# Refining a nanobody against a fungal nucleotide-diphospho-sugar transferase domain

The target is a nucleotide-diphospho-sugar transferase domain-containing protein from Hypocreomycetidae, and the sequence shown may be just one domain of it. The binder is a nanobody (VHH) of 126 residues.

Target sequence: MIHGYDYRLVRAPNYNDRHGTWVKVPMIKEALKSHDVVVFLDADAEFVHPHLPLEWLMSFWNITPRTLVAMAEDPDESYNKDDKGRLLWNTGFIIAQQSNRTQEMFDAWENCPTGDRYPGCDRWLKEWAHEQAAFGYHLRYDYNGPEELRTIPCDQGNGAPYIGNNKCRGVFVRHHWWEKDRTIRSLYDSILNLFVRRLYGQFHGEKSRYFLDASKYQYPIHDLVV

Starting design: QVQLVESGGGLVQAGDSLRLSCAASGRPFDDSLMGWFRQALGKEREFVAVIMYYGGRTYYTDSVKGRFTISRDNAKNTVYLQMNSLKPEDTAVYYCARTDLVPHGMPGHPGLMDYWGQGTQVTVSS

The predicted pose of the binder on its target:
Amino acid sequence: MIHGYDYRLVRAPNYNDRHGTWVKVPMIKEALKSHDVVVFLDADAEFVHPHLPLEWLMSFWNITPRTLVAMAEDPDESYNKDDKGRLLWNTGFIIAQQSNRTQEMFDAWENCPTGDRYPGCDRWLKEWAHEQAAFGYHLRYDYNGPEELRTIPCDQGNGAPYIGNNKCRGVFVRHHWWEKDRTIRSLYDSILNLFVRRLYGQFHGEKSRYFLDASKYQYPIHDLVV
Amino acid sequence: QVQLVESGGGLVQAGDSLRLSCAASGRPFDDSLMGWFRQALGKEREFVAVIMYYGGRTYYTDSVKGRFTISRDNAKNTVYLQMNSLKPEDTAVYYCARTDLVPHGMPGHPGLMDYWGQGTQVTVSS
Repeated sequence: MIHGYDYRLVRAPNYNDRHGTWVKVPMIKEALKSHDVVVFLDADAEFVHPHLPLEWLMSFWNITPRTLVAMAEDPDESYNKDDKGRLLWNTGFIIAQQSNRTQEMFDAWENCPTGDRYPGCDRWLKEWAHEQAAFGYHLRYDYNGPEELRTIPCDQGNGAPYIGNNKCRGVFVRHHWWEKDRTIRSLYDSILNLFVRRLYGQFHGEKSRYFLDASKYQYPIHDLVV
Repeated sequence: QVQLVESGGGLVQAGDSLRLSCAASGRPFDDSLMGWFRQALGKEREFVAVIMYYGGRTYYTDSVKGRFTISRDNAKNTVYLQMNSLKPEDTAVYYCARTDLVPHGMPGHPGLMDYWGQGTQVTVSS
């Protein structure tokens, strides 16, 4: 049974100064202005059980009204840790909740590379893992009040069974890290935004705020270049 | 069309050093993750080393840490593998690999790689 969520397929704009994966930051920030909850998925990620209500998953992951974002961990490997030894989150699956503080956090995230608030964040403009590393190295140490950031276990929200890492099997959200038929560097489409469809209907005063009305793009965009 | 050509393989004695080169043609690889993989007879291809496209960070499989060094020269579109203190277990065909995809949780996984060279044989005798 499909719930009445809104689906948005969004073509990312070109960035001149940074890697295209950064585009998810202003896209989510803008979407939150017309929705209480936004779910972002990379084009190579999917919900395994689309019949589960988003509210059930959010409760299961202890996402409360105070929570700004929830994200899945990357695999527990040295290259996925920041300079303090903490495991980074993967930004291929993000649940975000609108609040003034969430908007402030997304502004700070987008502006991290200016170096004004976070010296050294300009590194992540082009160095892997881009906006993901900017958040993990810098922002999560400022936006860490009670319940503000929720960690989804890697096994539940990242990876896939065939990847050979049995701790990141993607039980609820599967992230296909190297799907070769879809060489998409900056595509941040959500094929499962049906979960936001009902909430979007309640804010129908503003059409096409998502850069383009996603109803005109019924298929995933696979050749988006940033 | 990207092509990768390895060179520098050969027969050496245990304890020797060898330097592999991988010349890339086609698109510049400045924004690409480059890596070295190896496949011993009768075994699966395994990760050896990768070098990131910006910032120059490198990662190695445990069995070669401290002995092998990956480097890149973007002006020459060439990546290198300096192999020191070679052991008989390092005997394999060595492959250069490239991806333009954003690495996710496993930058050294062979499934990430879009382009492969034809390989160069390294044989280390005892």

Residues are numbered sequentially along each chain, without an antibody numbering scheme. All structures and binding effects here are computed rather than measured, and they may be mistaken.

The starting design meets the target with its CDR2 and CDR3 loops. In CDR2, M52 and Y53 lean on the target's W128, Y54 lies along its K126 and E127, R57 forms a salt bridge with its E127, and Y59 touches its Y79. CDR3, from P103 to H109, runs across the target's aromatic residues Y79, W128, W177 and W178.

Each design makes its swaps in the incumbent, the best design so far, and is compared with it.

## Design 1: M52F+G111Q

M52, in CDR2, rests against the target's W128, while G111, in CDR3, only grazes the target's W178. The variant is predicted to bind more strongly than the starting design, and it becomes the incumbent.

F52 keeps the contact with W128, and Q111 both leans on W178 and hydrogen-bonds to it. The pose shifts: the binder's Y53 leaves the target's W128 and H130, while its V102 reaches W128, its P103 meets W177 and its H104 backbone bonds to N90. An aromatic partner for one tryptophan and a larger neighbour for another could both help, but this design cannot divide the credit.

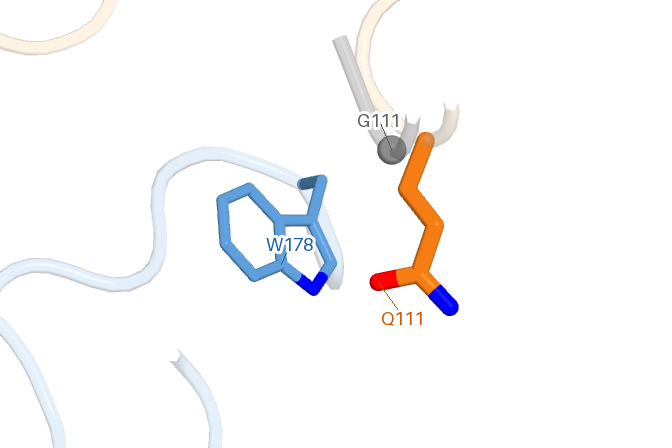
Close-up of G111Q beside the target's W178, with the old side chain gray, the new one orange and target residues blue. Only one of the repeated predictions is pictured each time, with dashes for its possible hydrogen bonds; the text follows the consensus of the predictions, so the two can differ.

## Design 2: G105I

G105, in CDR3, makes a backbone hydrogen bond to the target's N80. The G105I variant is expected to bind far less strongly, so the glycine stays.

The modelling finds no reliable placement for this binder. Glycine fits tight spaces and allows backbone angles that other residues resist. A bulky, branched isoleucine may crowd the target or bend the loop away from N80.

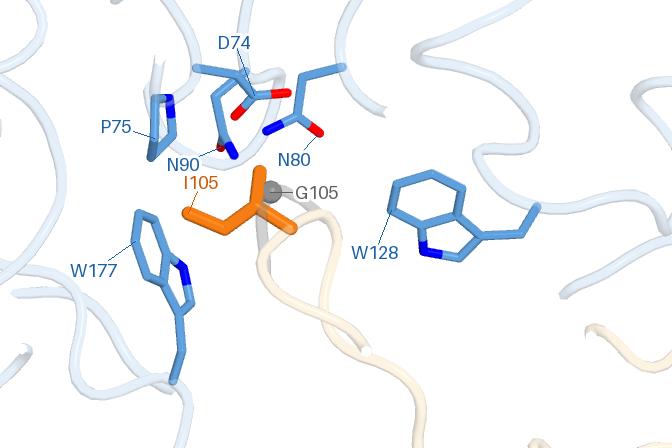
Close-up of G105I with the target's D74, P75, N80, N90, W128 and W177.

## Design 3: F52L

The incumbent's F52 sits against the target's W128. In terms of predicted binding, F52L is a step backward, and it is dropped.

L52 still touches W128, but the binder's R57 no longer rests against that residue and its M106 leaves the target's I163. New backbone bonds from CDR3 to the target's W128 and W177 do not appear to compensate. Both side chains are hydrophobic, so the difference suggests that a flat ring suits the tryptophan better than a smaller, branched chain.

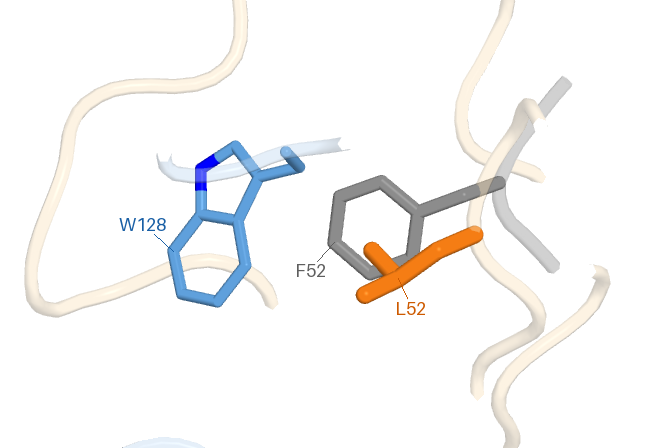
Close-up of F52L with the target's W128.

## Design 4: Y54Q

Y54, in CDR2, lies along the target's K126 and E127. Under Y54Q, binding is expected to be much worse, and the tyrosine is kept.

No dependable binding arrangement emerges. Although lysine and glutamate end in charges, their stems offer a nonpolar surface that a ring can cover. Glutamine, narrower and more polar, probably covers it poorly.

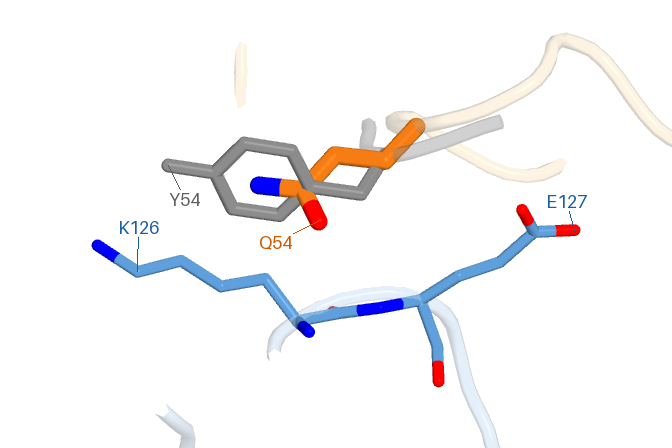
Close-up of Y54Q with the target's K126 and E127.

## Design 5: R57G+L112F

R57, in CDR2, forms a salt bridge with the target's E127, hydrogen-bonds to the backbone of its W128 and leans on both, though it also lies near the target's like-charged R123. L112, in CDR3, nestles against the target's W177 and W178. The double variant is predicted to bind far less strongly than the incumbent and is set aside.

Its position on the target is too uncertain for contacts to be read. Glycine removes everything the arginine side chain supplies, and phenylalanine may be too large beside the tryptophans. Either swap, or both, could be responsible.

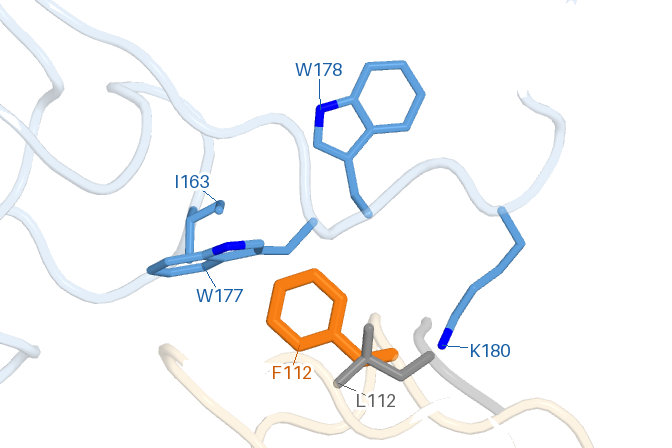
Close-up of L112F with the target's I163, W177, W178 and K180.

## Design 6: R57F+H109V

This pair replaces R57, the partner of the target's E127, and H109, which touches the target's W178 from CDR3. The variant is expected to bind much less strongly, so neither swap is kept.

Again the model cannot settle on a bound position. Phenylalanine has bulk but can form neither a salt bridge nor a side-chain hydrogen bond. That is a plausible cause, although the effect of the smaller valine at 109 cannot be separated from it.

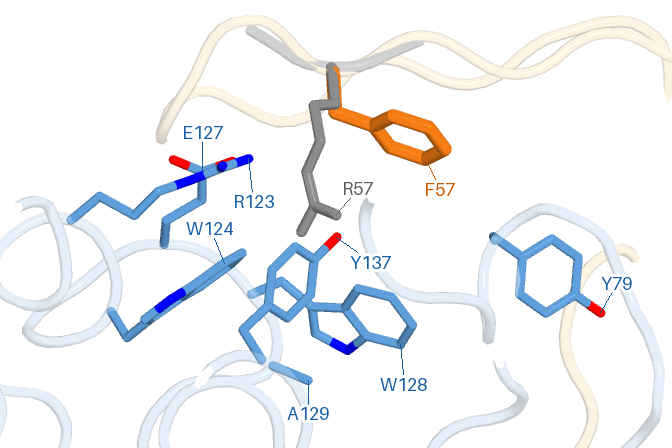
Close-up of R57F, with the variant laid onto the earlier design's pose, showing the target's Y79, R123, W124, E127, W128, A129 and Y137.

## Design 7: R57Y

Here R57 changes alone, at the spot where it engages the target's E127 and the backbone of its W128. For predicted binding, R57Y is a large step backward, and the incumbent stands.

This variant also lacks a trustworthy pose. Tyrosine can donate a hydrogen bond, but it has neither the positive charge nor the flexible reach of arginine. Replacing R57 can evidently be enough to upset the modelled complex.

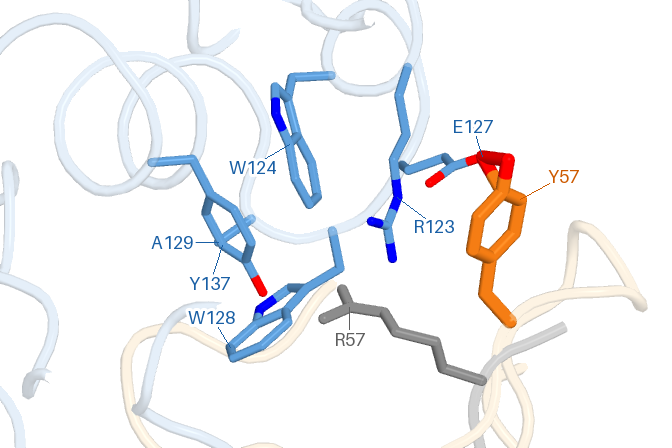
Close-up of R57Y with the target's R123, W124, E127, W128, A129 and Y137.

## Design 8: F29S

F29, in CDR1, has no lasting contact with the target. Under F29S, predicted binding is better, and this variant becomes the incumbent.

S29 makes no steady contact either, but its neighbour D30 gains a salt bridge with the target's K126. The binder's H104 adds a backbone bond to the target's W177 and loses a hydrogen bond to Q132. The effect seems indirect: removing a large ring may let CDR1 settle differently and bring D30 within reach.

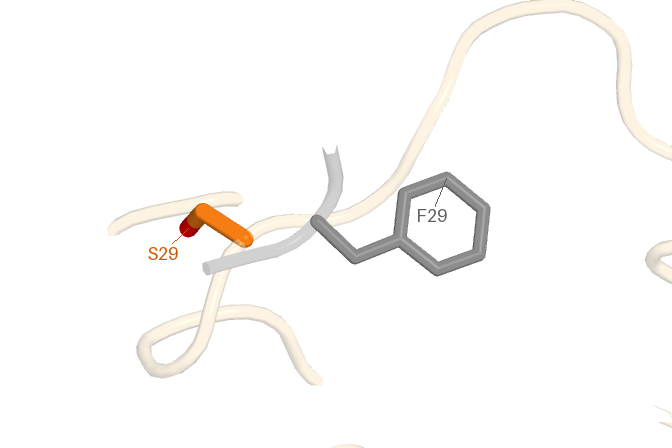
Close-up of F29S, with no target residue near enough to be drawn.

## Design 9: H109W

H109, in CDR3, rests against the target's W178. The H109W variant is predicted to bind about as strongly as the incumbent, and the swap is not carried forward.

W109 meets the target's Y79 instead. The binder's P107 trades the target's Y79 and W128 for W177, and its G105 loses the backbone bond to N80. The larger ring seems to rearrange the loop, with gains and losses roughly cancelling.

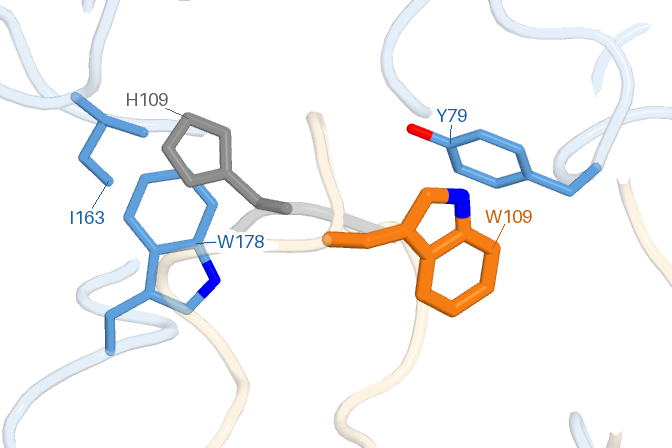
Close-up of H109W with the target's Y79, I163 and W178.

## Design 10: Y54L

The ring of Y54 spans the target's K126 and E127. The Y54L variant is expected to bind less strongly, so tyrosine remains.

L54 keeps the contact with K126 but not with E127, and the binder's D30 loses its salt bridge to K126. The predicted setback is milder than with glutamine. This ordering suggests that nonpolar surface helps here, and that the broad tyrosine ring supplies it best.

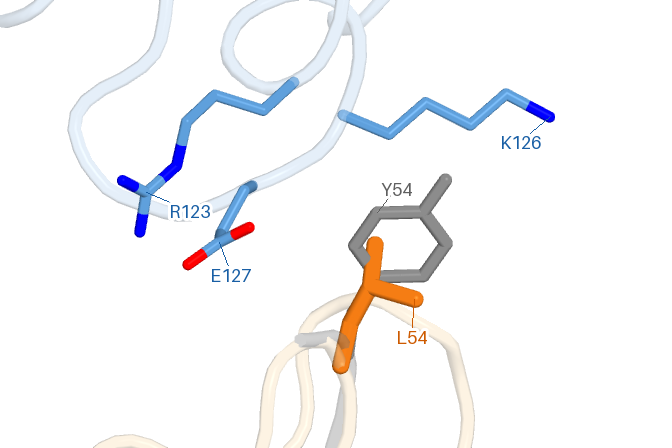
Close-up of Y54L with the target's R123, K126 and E127.

## Design 11: P103N

P103, in CDR3, touches the target's W177 and makes a backbone hydrogen bond to its W128. In terms of predicted binding, P103N falls behind the incumbent and is discarded.

N103 retains both interactions, and the differences lie elsewhere. The binder's F47 and Y60 reach the target's Y79 and S78, but H104 loses its backbone bond to the target's N90, and the D30 salt bridge disappears. Proline restricts the backbone, so it may be holding its neighbour H104 in place.

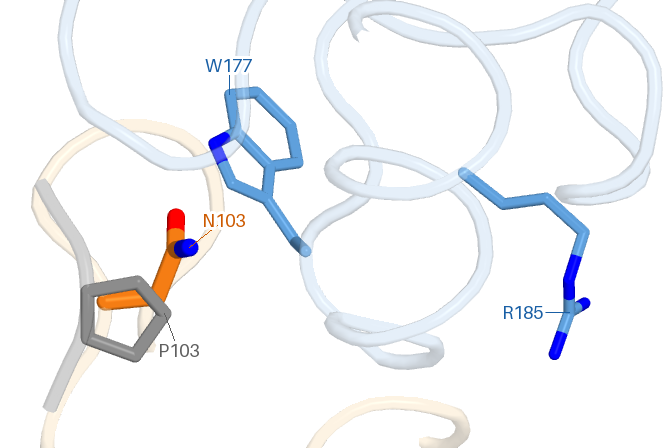
Close-up of P103N with the target's W177 and R185.

## Design 12: P103K

The same proline, next to the target's W128 and W177, now gives way to a long, positively charged side chain. Under P103K, binding is expected to be worse, and the incumbent is unchanged.

K103 keeps the backbone bond to W128 but leaves W177. The binder's H104 loses its backbone bonds to the target's N90 and W177, along with its contact with H130. The target's nearby K180 and R185 may disfavor another positive charge, but a loosened loop would explain this result and the asparagine one together.

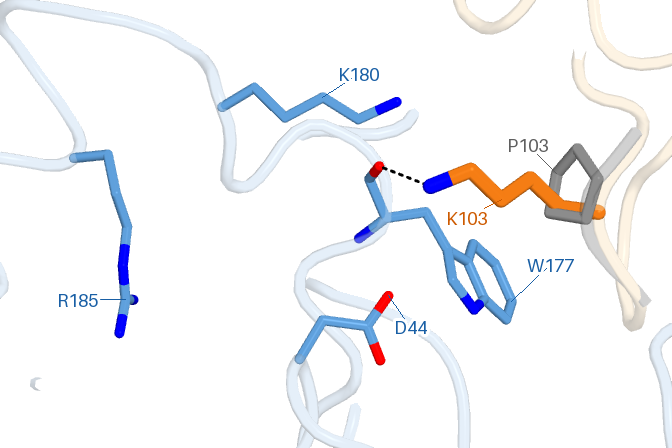
Close-up of P103K with the target's D44, W177, K180 and R185.

## Design 13: P103M

Methionine puts a flexible, nonpolar chain where P103 meets the target's W177 and bonds to its W128. The variant is predicted to bind less strongly than the incumbent, so proline stays.

M103 holds the backbone bond to W128 and rests against the target's K180 instead of W177. Once more the binder's H104 loses its bond to the target's N90. Polar, charged and nonpolar replacements all share that loss, which points to proline's shaping of the backbone as the likely common factor.

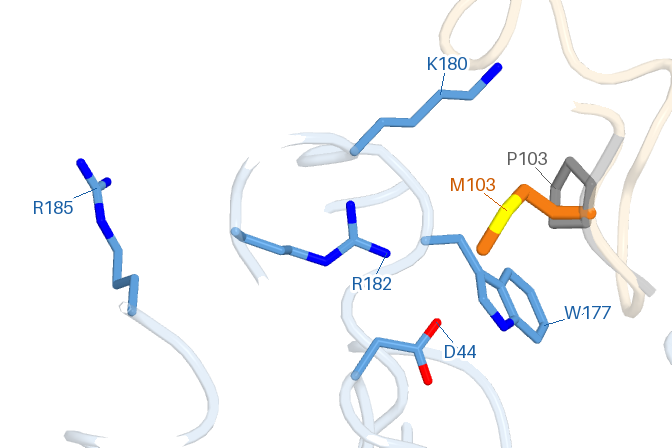
Close-up of P103M with the target's D44, W177, K180, R182 and R185.

## Design 14: R57L

R57 pairs with the target's E127 and bonds to the backbone of its W128, close to its R123. The R57L variant has weaker computed binding than the incumbent and is not adopted.

L57 only brushes those target residues. Removing the like charge beside R123 apparently does not repay the lost salt bridge and hydrogen bond. The predicted cost is smaller than with tyrosine, perhaps because leucine is easier to accommodate than a rigid ring.

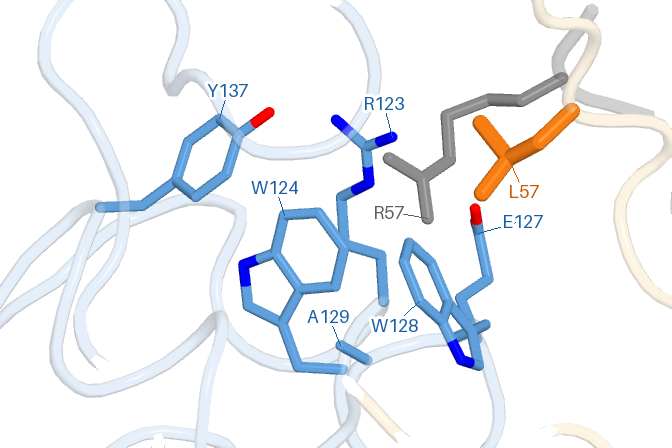
Close-up of R57L with the target's R123, W124, E127, W128, A129 and Y137.

## Design 15: D114N

D114, late in CDR3, has no consistent contact with the target. For predicted binding, D114N is neither a clear gain nor a clear loss, and the aspartate is retained.

N114 also stays off the target, and no contacts change elsewhere. The negative charge at this position appears to matter little.

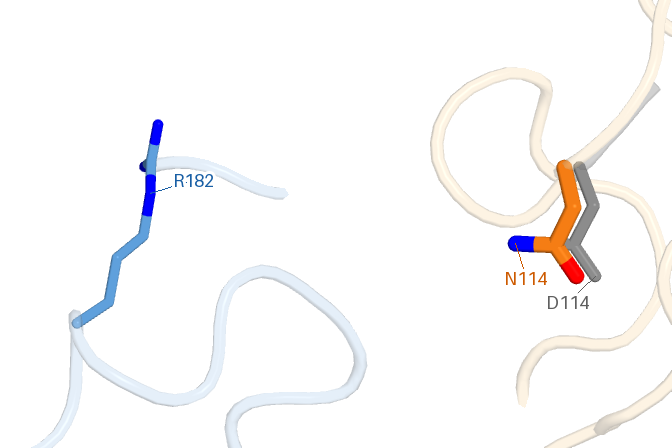
Close-up of D114N with the target's R182.

## Design 16: P107A

P107, in CDR3, sits against the target's Y79 and W128. Under P107A, predicted binding is better, and the variant becomes the incumbent.

A107 keeps both contacts, and the backbones of A107 and its neighbour G108 now hydrogen-bond to Y79. Unlike proline, alanine has a backbone NH and more freedom to turn, which may let the loop make these bonds. They seem to outweigh the loss of the binder's D30 salt bridge and of R57's close contact with the target's W128.

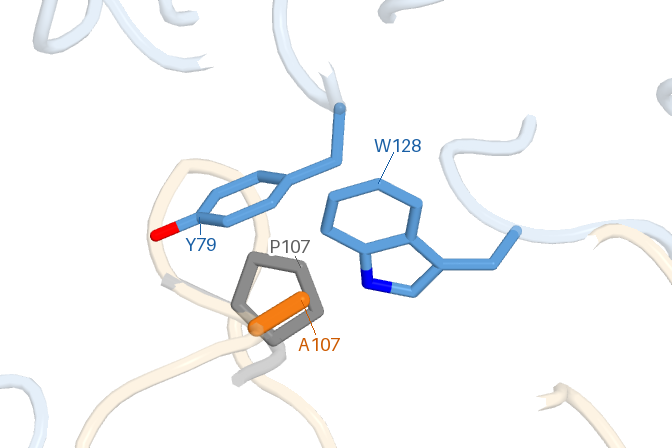
Close-up of P107A with the target's Y79 and W128.

## The resulting binder

The best design overall is design 16, which carries F29S+M52F+P107A+G111Q. It is predicted to bind far more strongly than the starting design, and its interface is modelled with confidence.

Final design: QVQLVESGGGLVQAGDSLRLSCAASGRPSDDSLMGWFRQALGKEREFVAVIFYYGGRTYYTDSVKGRFTISRDNAKNTVYLQMNSLKPEDTAVYYCARTDLVPHGMAGHPQLMDYWGQGTQVTVSS

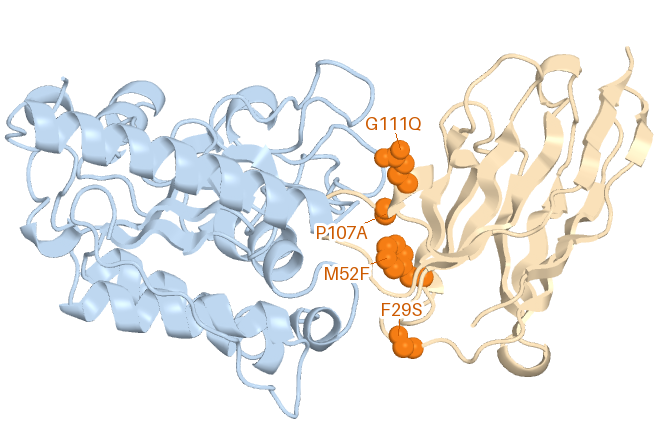
The whole final complex, with the target pale blue, the binder pale orange and the side chains that differ from the start shown as orange spheres.

## What this target wants from a binder

The predictions favor a binder built around the target's W128 and its neighbours. In CDR2, that means an aromatic ring at 52 against W128, tyrosine at 54 across the target's K126 and E127, and arginine at 57 to pair with E127 and bond to the W128 backbone.

In CDR3, loop shape appears to count as much as side-chain chemistry. Proline is favored at 103, glycine at 105 and alanine at 107, allowing backbone bonds to the target's W128, N80 and Y79. H104, never swapped, reaches the target's T21, N90, W177, Q132 and W128 to H130. The binder's M106, H109, Q111 and L112 cover the target's W177 and W178, though Q111 is never tested alone. Away from direct contact, serine is preferred to phenylalanine at 29. H109W and D114N make little predicted difference.

The predictions argue against removing the charge at 57, giving up the rings at 52 or 54, adding bulk at 105 and replacing the proline at 103.